The target is a bacterial adenine methyltransferase, an enzyme that adds a methyl group to adenine bases. The binding site brings together its N-terminus, a stretch of helix and loop, and a patch of strands with the loops around them.

Target sequence: MFGHRVILADPPWRFENWSEAGEGRNPNQHYDCMSIADIKALPVGHLAARDCVLFCWVIDPLLPEALDVIRHWGFTYVTVGFTWAKQNRSGEGWFMGTGYYTRANPEVCLIARMGAPGLPKSRGVRQLVVEPVRAHSRKPDRIHADIEVMFDGPYLELFARAPRAGWTVWGNQTDKFGAAA

The starting design, a helical minibinder of 65 residues: SRETERLESEYEGVLILIFIYAFRHGMNATKVVDEALREAASYVRQGRLKEAVEVVREFLKELKQ

The predicted pose of the binder on its target:
């Protein structure tokens, strides 16, 4: 029986990136990725309490698919919770990503809900997150703390890269679980 | 206590791993988790969370074989 009131997910979305045509190098080749069908098939809704808030990172080209996945998991989309405006690794200037139309920059973390989880404890958490890029598509570390300001747990992180005190985690280190001391 | 909270989180985390593994491999995930819970039940009732965690970790290891 699972009852997480907050779920944070950073799914390894599979994406074909034509800006890297001919090289075979795209974000998918830096870590294990899952197809849309495989991500959709995960039992995320079974891990949620009756009332639950989902925070889900997405990639722009797959936004329609991500919304479909979120709905399939049993959540109703609410809004964009966080927009990460990427600075260069140095902290100077704006990261210039790839793309056929525009050079990409921000990544968004969507908010969706199941049941009636209520309003956040604070409305002071900012949507805009200005942080430098880091290796391997790593998201800003402040996101967990921001979520904790907004909602009480129990907390679950799916596709976690590292443990965090107070969070149950599941990820590419699938044999390691629990809160860090 | 913090140690108790940490062990409870680890216990739940392993149950989630069992659930997801069973689900992805076409098993009855609810039934499989119930089996793991039954094996750990005595330890959990006694508050022996370290032993409960060990039971469900061994359950997962055997499930993957």
């Amino acid at each position: 029986m699972f009852g997480h009131r907050v779920i944070l997910a950073d799914p390894p979305w599979r994406f074909e990136n034509w800006s890297e045509a001919g090289e075979g190098r795209n974000p998918n080749q830096h870590y294990d990725c899952m197809s849309i069908a495989d991500i959709k098939a995960l039992p995320v809704g079974h891990l949620a309490a009756r009332d639950c808030v989902l925070f889900c990172w997405v990639i722009d080209p797959l936004l329609p698919e991500a919304l479909d996945v979120i709905r399939h998991w049993g959540f109703t989309y609410v809004t964009v919770g966080f927009t990460w405006a990427k600075q260069n690794r140095s902290g100077e200037g704006w990261f210039m990503g790839t793309g056929y139309y525009t050079r990409a920059n921000p990544e968004v973390c969507l908010i969706a809900r199941m049941g009636a989880p209520g309003l956040p404890k604070s409305r002071g958490v900012r949507q805009l997150v200005v942080e430098p890029v880091r290796a391997h598509s790593r998201k800003p570390d402040r996101i967990h703390a921001d979520i904790e300001v907004m909602f009480d747990g129990p907390y679950l992180e799916l596709f976690a890269r590292a443990p965090r005190a107070g969070w149950t985690v599941w990820g590419n280190q699938t044999d390691k679980f629990g809160a860090a001391a | 206590s913090r140690e108790t909270e940490r062990l409870e989180s680890e216990y739940e985390g392993v149950l989630i791993l069992i659930f997801i593994y069973a689900f992805r491999h076409g098993m009855n995930a609810t039934k499989v988790v119930d089996e793991a819970l039954r094996e750990a039940a005595s330890y959990v009732r006694q508050g022996r969370l370290k032993e409960a965690v060990e039971v469900v970790r061994e359950f997962l290891k055997e499930l993957k074989q």

On the target, M1, F2 and H4 lie in the N-terminal loop. A41, H46 and L47 are helical, with L42 and P43 in a loop between them. The strands supply L156, T168, V169 and W170, and nearby loops carry P163 through W167 and K176. The binder lays its first helix against this site.

Each trial makes one swap in the incumbent, the best design so far, and is judged against it. All structures and binding effects described here are computed predictions, and nothing has been measured.

## Trial 1: R6F

What does R6F, near the start of the binder's first helix, do? Its predicted effect is positive. The arginine has no stable contact with the target, whereas the phenylalanine rests against target P163, and binder I16 also gains a contact with target L156. Aromatic rings often sit well on proline, so the swap plausibly anchors this end of the helix. R6F is carried forward.

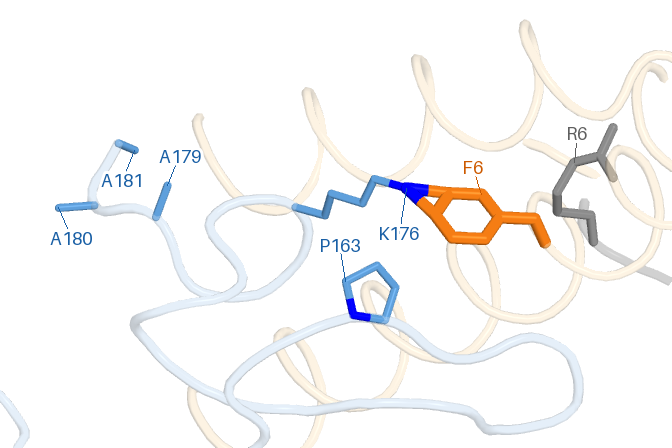
R6F with target P163, K176 and A179 to A181, showing the old side chain in gray, the new one in orange and target residues in blue. These views use one predicted model apiece and draw its polar contacts as dashes; the discussion ignores those that don't recur across predictions.

## Trial 2: R57E

How does R57E, a charge reversal in the third helix, fare? It scores far below the incumbent and is dropped. Binder R57 only grazes target D175 and F177, yet with glutamate the binder cannot be placed reliably on the target. Such faint contacts do not explain so large a loss.

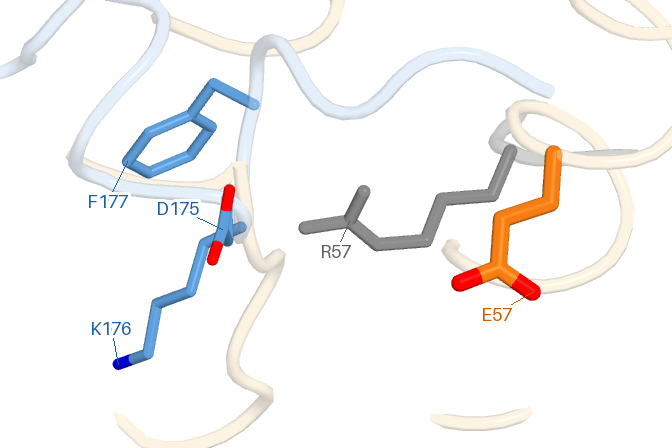
R57E laid onto the earlier design's pose, with target D175, K176 and F177.

## Trial 3: L37R

What happens when L37R puts a long, charged side chain on the second helix? The variant is a far better predicted binder and becomes the incumbent. The leucine makes no lasting target contact, while the arginine hydrogen bonds to the backbone of target M1. A hydrogen bond from binder E12 to target H4 is lost along the way. Arginine's reach probably lets the second helix hold the target's N-terminus, which appears to be worth the trade.

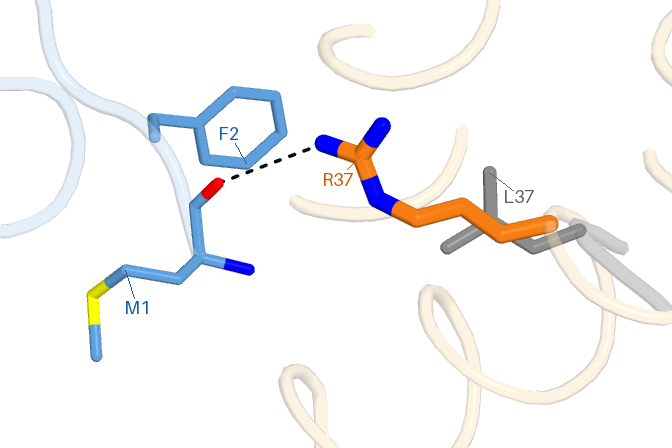
L37R with target M1 and F2.

## Trial 4: F23D

What comes of F23D, late in the first helix? This swap is expected to hurt badly, and it is not kept. Binder F23 lies against target P43, and the aspartate variant has no dependable binding pose. A short, charged side chain offers little surface to a proline ring and is costly to shield from water, which may account for the loss.

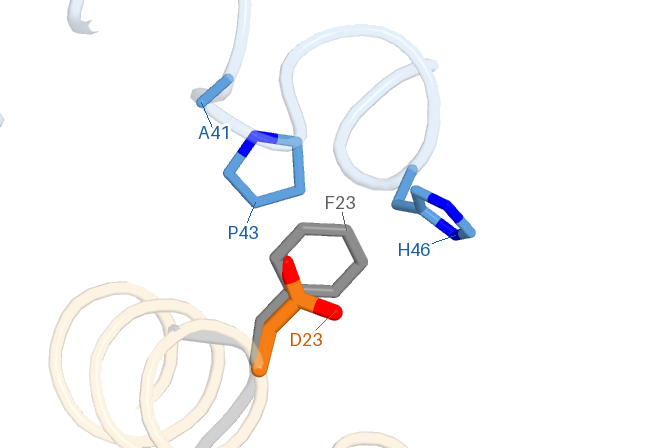
F23D laid onto the earlier design's pose, with target A41, P43 and H46.

## Trial 5: I16N

How does the middle of the first helix respond to I16N? The predicted effect is strongly negative, so isoleucine stays. Binder I16 nestles among target F2, L47, L156 and W170, and with asparagine no convincing complex emerges. The two side chains are similar in size, but an amide needs hydrogen bond partners that this greasy pocket probably cannot supply.

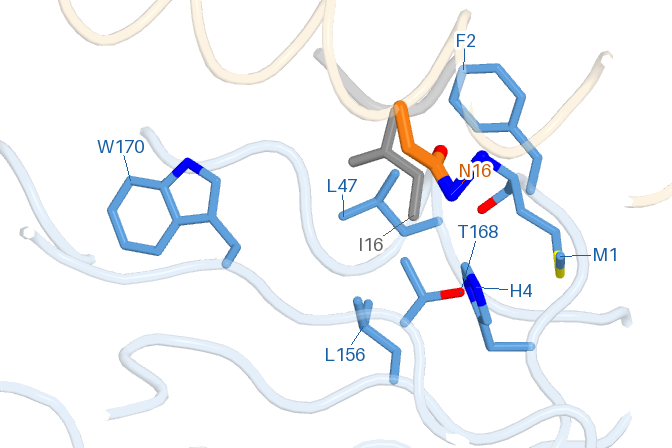
I16N with target residues including F2, L47, L156 and W170.

## Trial 6: F23L

Does F23L, which keeps the position hydrophobic, change the picture? It gives a much poorer predicted binder, and the incumbent stands. Leucine touches target P43 just as phenylalanine does, so the contacts alone do not explain the gap. Taken with F23D, the result suggests that the position needs the breadth or flat face of an aromatic ring.

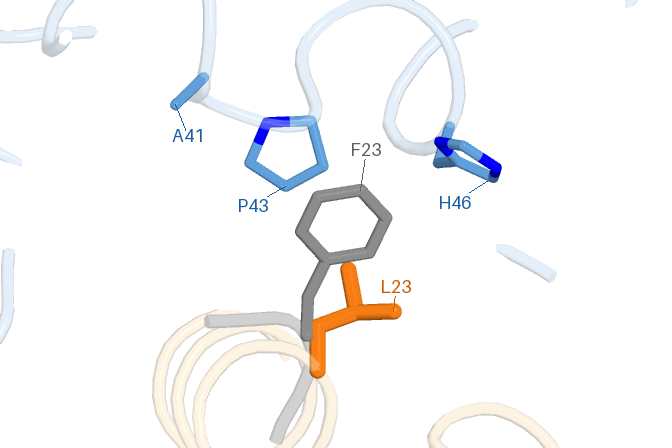
F23L with target A41, P43 and H46.

## Trial 7: E12Y

What if E12Y trades an acid on the first helix for an aromatic ring? The variant scores well below the incumbent and is set aside. Binder E12 lies against target F2 and T168, while the tyrosine version has no trustworthy placement. Glutamate can pack with its slim carbon stem and leave its charge in water, and a bulky ring may not fit the same space.

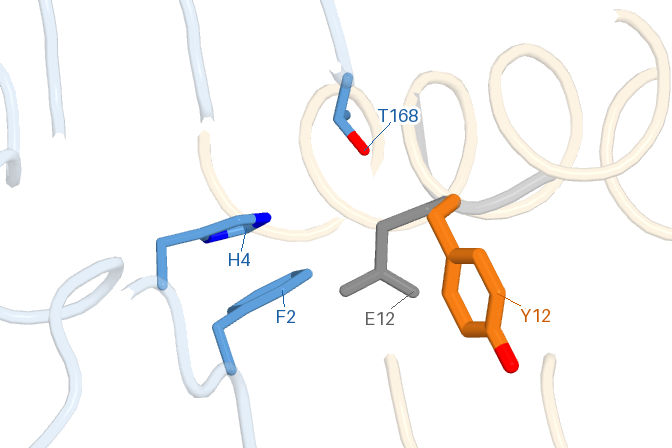
E12Y laid onto the earlier design's pose, with target F2, H4 and T168.

## Trial 8: L17S

Where does L17S, a move to a small polar residue in the first helix, land? It scores above the incumbent and takes its place. The leucine leans on target W170 and F177, and the serine exchanges that packing for a hydrogen bond to W170. Tryptophan is mostly hydrophobic, but its ring carries an NH group, and a small hydroxyl seems a better partner here than a larger nonpolar side chain.

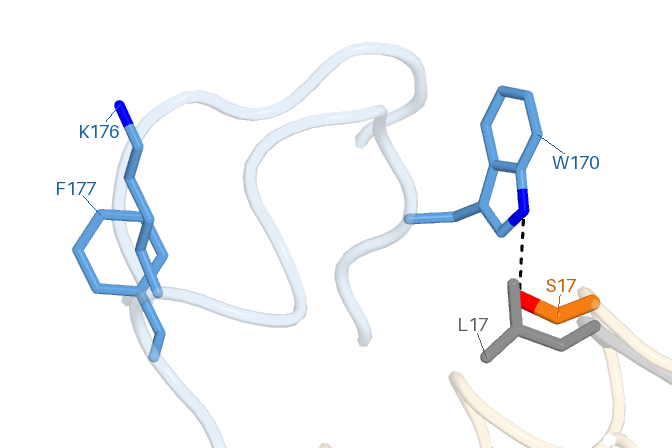
L17S with target W170, K176 and F177.

## Trial 9: I20R

What does I20R do, one turn further along the helix? It is expected to hurt severely and is discarded. Binder I20 spans target P43 and W170, linking two parts of the site, whereas the arginine variant finds no reliable pose. The likely problem is that a long, charged side chain is forced into a space suited to a compact hydrophobic one.

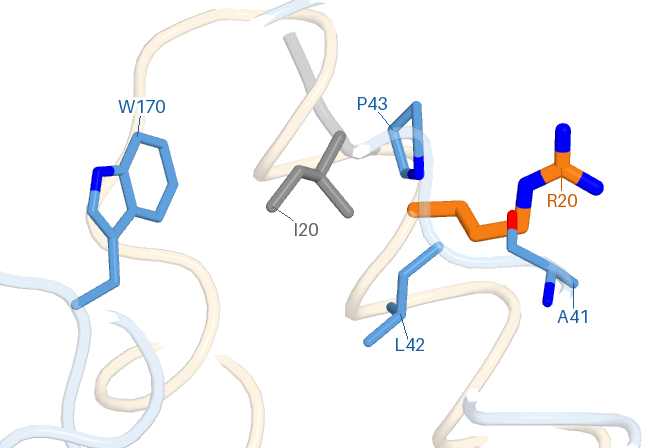
I20R with target A41, L42, P43 and W170.

## Trial 10: S17D

How does S17D compare with the serine now in place? The predicted effect is negative, and serine remains. Both side chains hydrogen bond to target W170, so that contact does not separate them. One possibility is that aspartate pays more for giving up its surrounding water, making a neutral hydroxyl the cheaper way to form the bond.

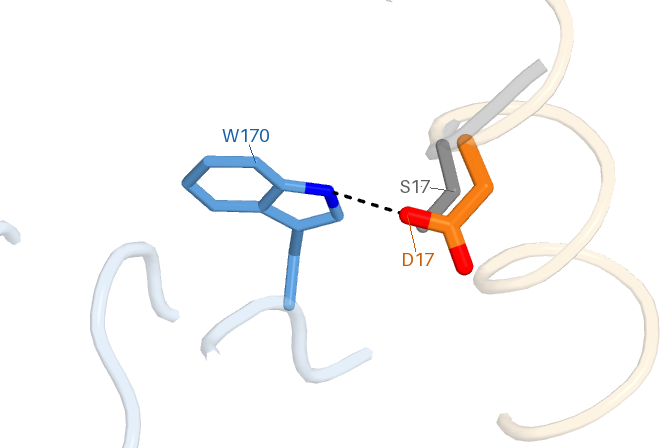
S17D with target W170.

## Trial 11: F19D

What follows from F19D in the first helix? The result is a far poorer predicted binder, which is not retained. Binder F19 covers target M1, F2, P43 and H46. Aspartate keeps only the packing against F2, though it hydrogen bonds to target H46, as binder T30 now does too.

The losses spread to other positions. Binder E12 parts from target F2, binder F23 from target H46, and binder R37 from the backbone of target M1. The new hydrogen bonds apparently cannot replace a ring that both covers the surface and helps seat its neighbors.

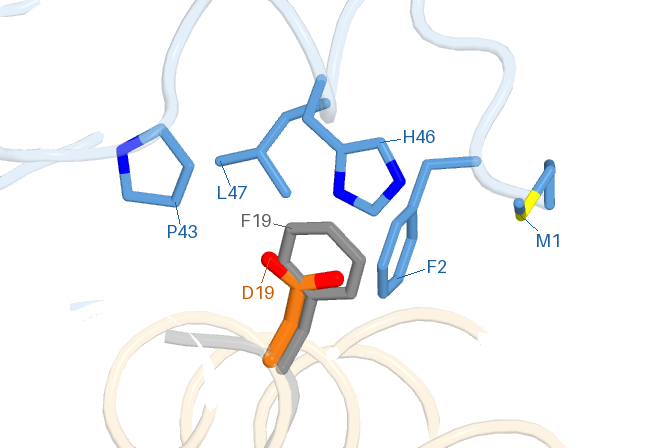
F19D with target M1, F2, P43, H46 and L47.

## Trial 12: R24L

Does R24L, at the far end of the first helix, make a difference? It is expected to help, and it joins the incumbent. The arginine only brushes target L42, while the leucine settles against target A41. Alanine's methyl group suits a nonpolar partner, so the swap probably extends the hydrophobic interface at its edge.

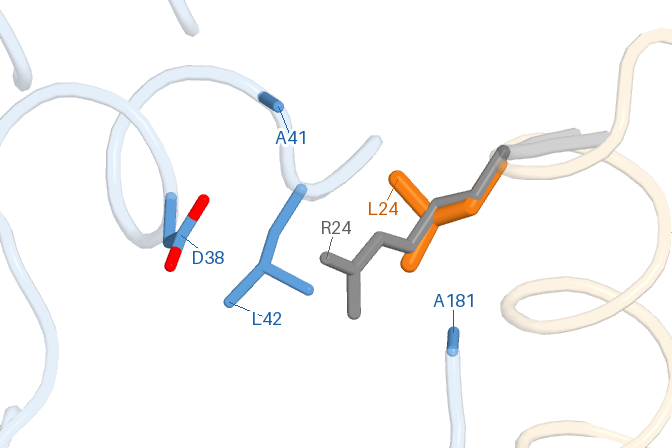
R24L with target D38, A41, L42 and A181.

## Trial 13: R57Q

What happens when R57Q removes a charge from the third helix? The variant scores about level with the incumbent, which stays. Binder R57 now rests against target K176, bringing two positive charges close together, and glutamine has no persistent target contact. Relief from repulsion may cancel the lost packing, or neither may matter much.

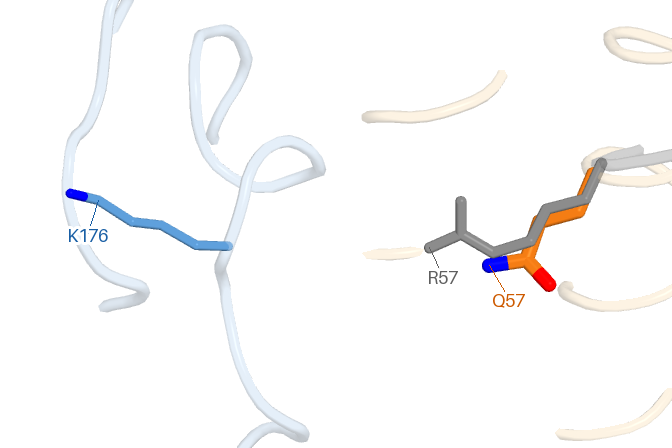
R57Q with target K176.

## Trial 14: L15V

How does L15V, a shorter side chain on the first helix, fare? Its predicted effect is roughly neutral, and leucine is kept. Either residue touches target F2, and in the variant binder L24 also reaches target L42. The position seems to tolerate a smaller hydrophobic residue, and the added contact brings no evident benefit.

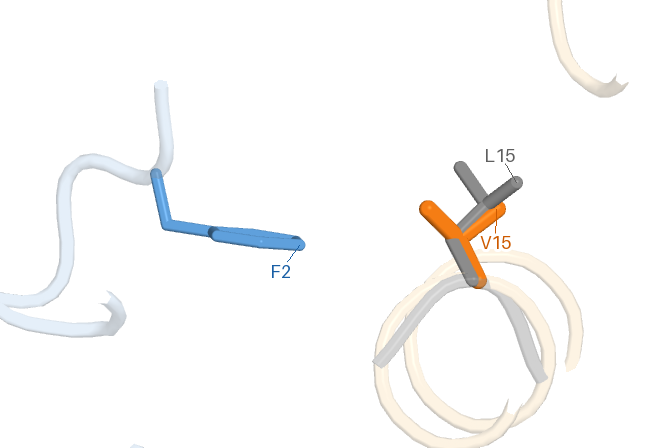
L15V with target F2.

## Trial 15: I16M

What about I16M, which offers a longer, more flexible hydrophobic side chain? It scores far below the incumbent and goes no further. Methionine meets the same target residues as isoleucine (F2, L47, L156 and W170), and binder F19 even gains target L47. The contacts therefore do not account for the drop. Methionine may fill the pocket less snugly, or lose more freedom of movement when held there.

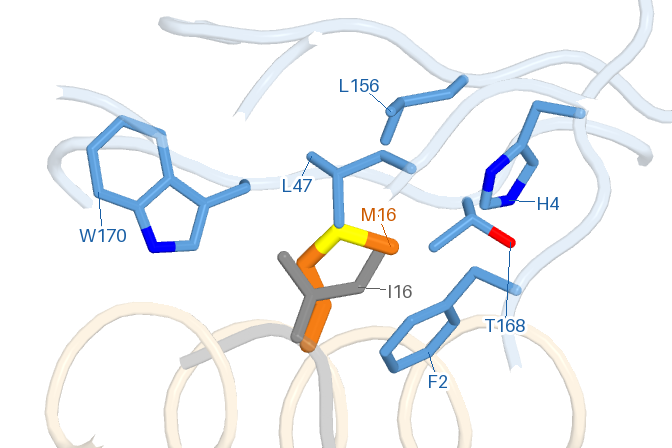
I16M with target F2, H4, L47, L156, T168 and W170.

## Trial 16: I16L

Does I16L, which only moves a branch in the side chain, matter? It makes a poorer predicted binder, though the loss is smaller than with methionine or asparagine. Leucine still touches target F2, L47, L156 and W170. Binder F19 gains target L47 and binder L24 gains target L42, while binder E12 loses target T168. Together, the swaps here suggest that the pocket favors isoleucine's particular shape as well as its hydrophobicity, and I16 stays.

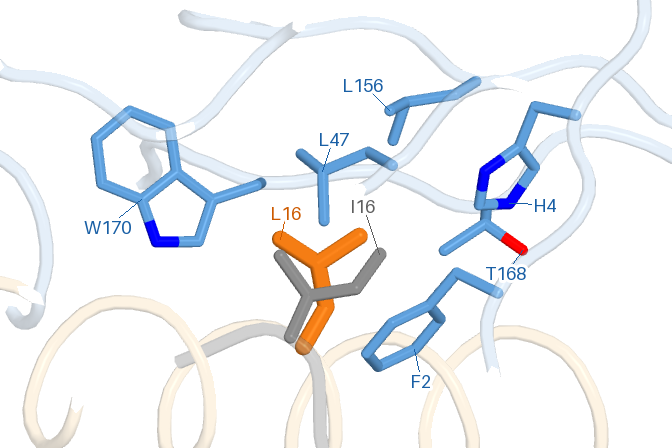
I16L with target F2, H4, L47, L156, T168 and W170.

## Trial 17: R57E

What does R57E do in the present incumbent? This time it is expected neither to help nor to hurt appreciably, and arginine is retained. Like glutamine, glutamate gives up the contact with target K176 and forms no steady replacement, despite carrying the opposite charge to lysine.

The same swap has a strongly negative predicted effect in trial 2, before L37R, L17S and R24L are present. The additions may make the pose more robust, although no single one can be credited. A swap's effect can depend on the design that receives it.

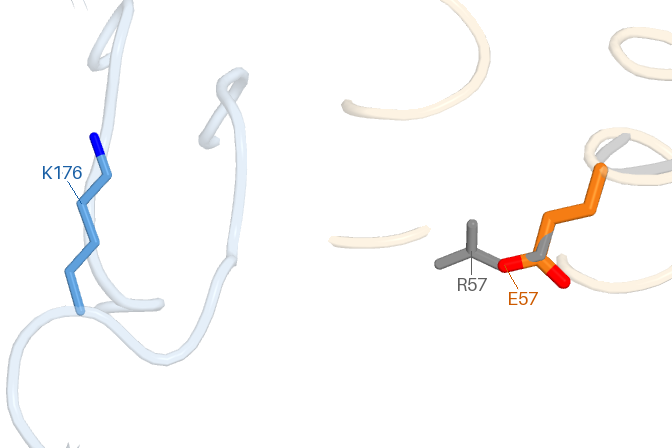
R57E with target K176.

## The final design

The best design overall carries R6F/L17S/R24L/L37R. It is a far better predicted binder than the starting design, and its interface is modelled with confidence.

Final sequence: SRETEFLESEYEGVLISIFIYAFLHGMNATKVVDEARREAASYVRQGRLKEAVEVVREFLKELKQ

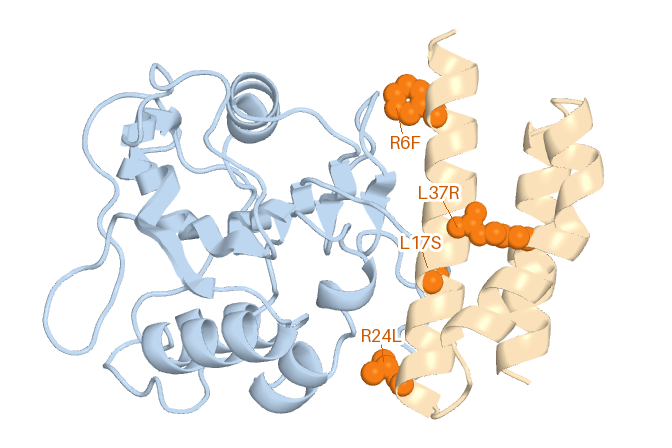
The whole final complex, with the target in pale blue, the binder in pale orange and the side chains of R6F/L17S/R24L/L37R as orange spheres.

## What this target wants

The predictions favor a helix with a closely fitted hydrophobic face. At its center, binder I16 fills the pocket formed by target F2, L47, L156 and W170, and binder I20 bridges target P43 and W170. The rings of binder F19 and F23 cover target P43 and H46, with F19 also reaching target F2. Beside this core, binder position 12 favors glutamate over tyrosine.

Around the edges, the predictions favor an aromatic ring at binder position 6, against target P163 to A165, and a nonpolar residue at 24, against target A41. They also favor specific hydrogen bonds. A small, neutral serine at binder position 17 bonds to target W170 and, in the final model, the backbone of target K176, while a long arginine at 37 reaches the backbone of target M1. Binder positions 15 and 57 tolerate the swaps tried in the final design.

The swaps to avoid, by these predictions, put polar or charged residues at binder positions 16, 19, 20 or 23, or an acid at 17. Even hydrophobic replacements at 16 and 23 are expected to hurt while touching the same target residues, so shape appears to matter alongside chemistry in the core.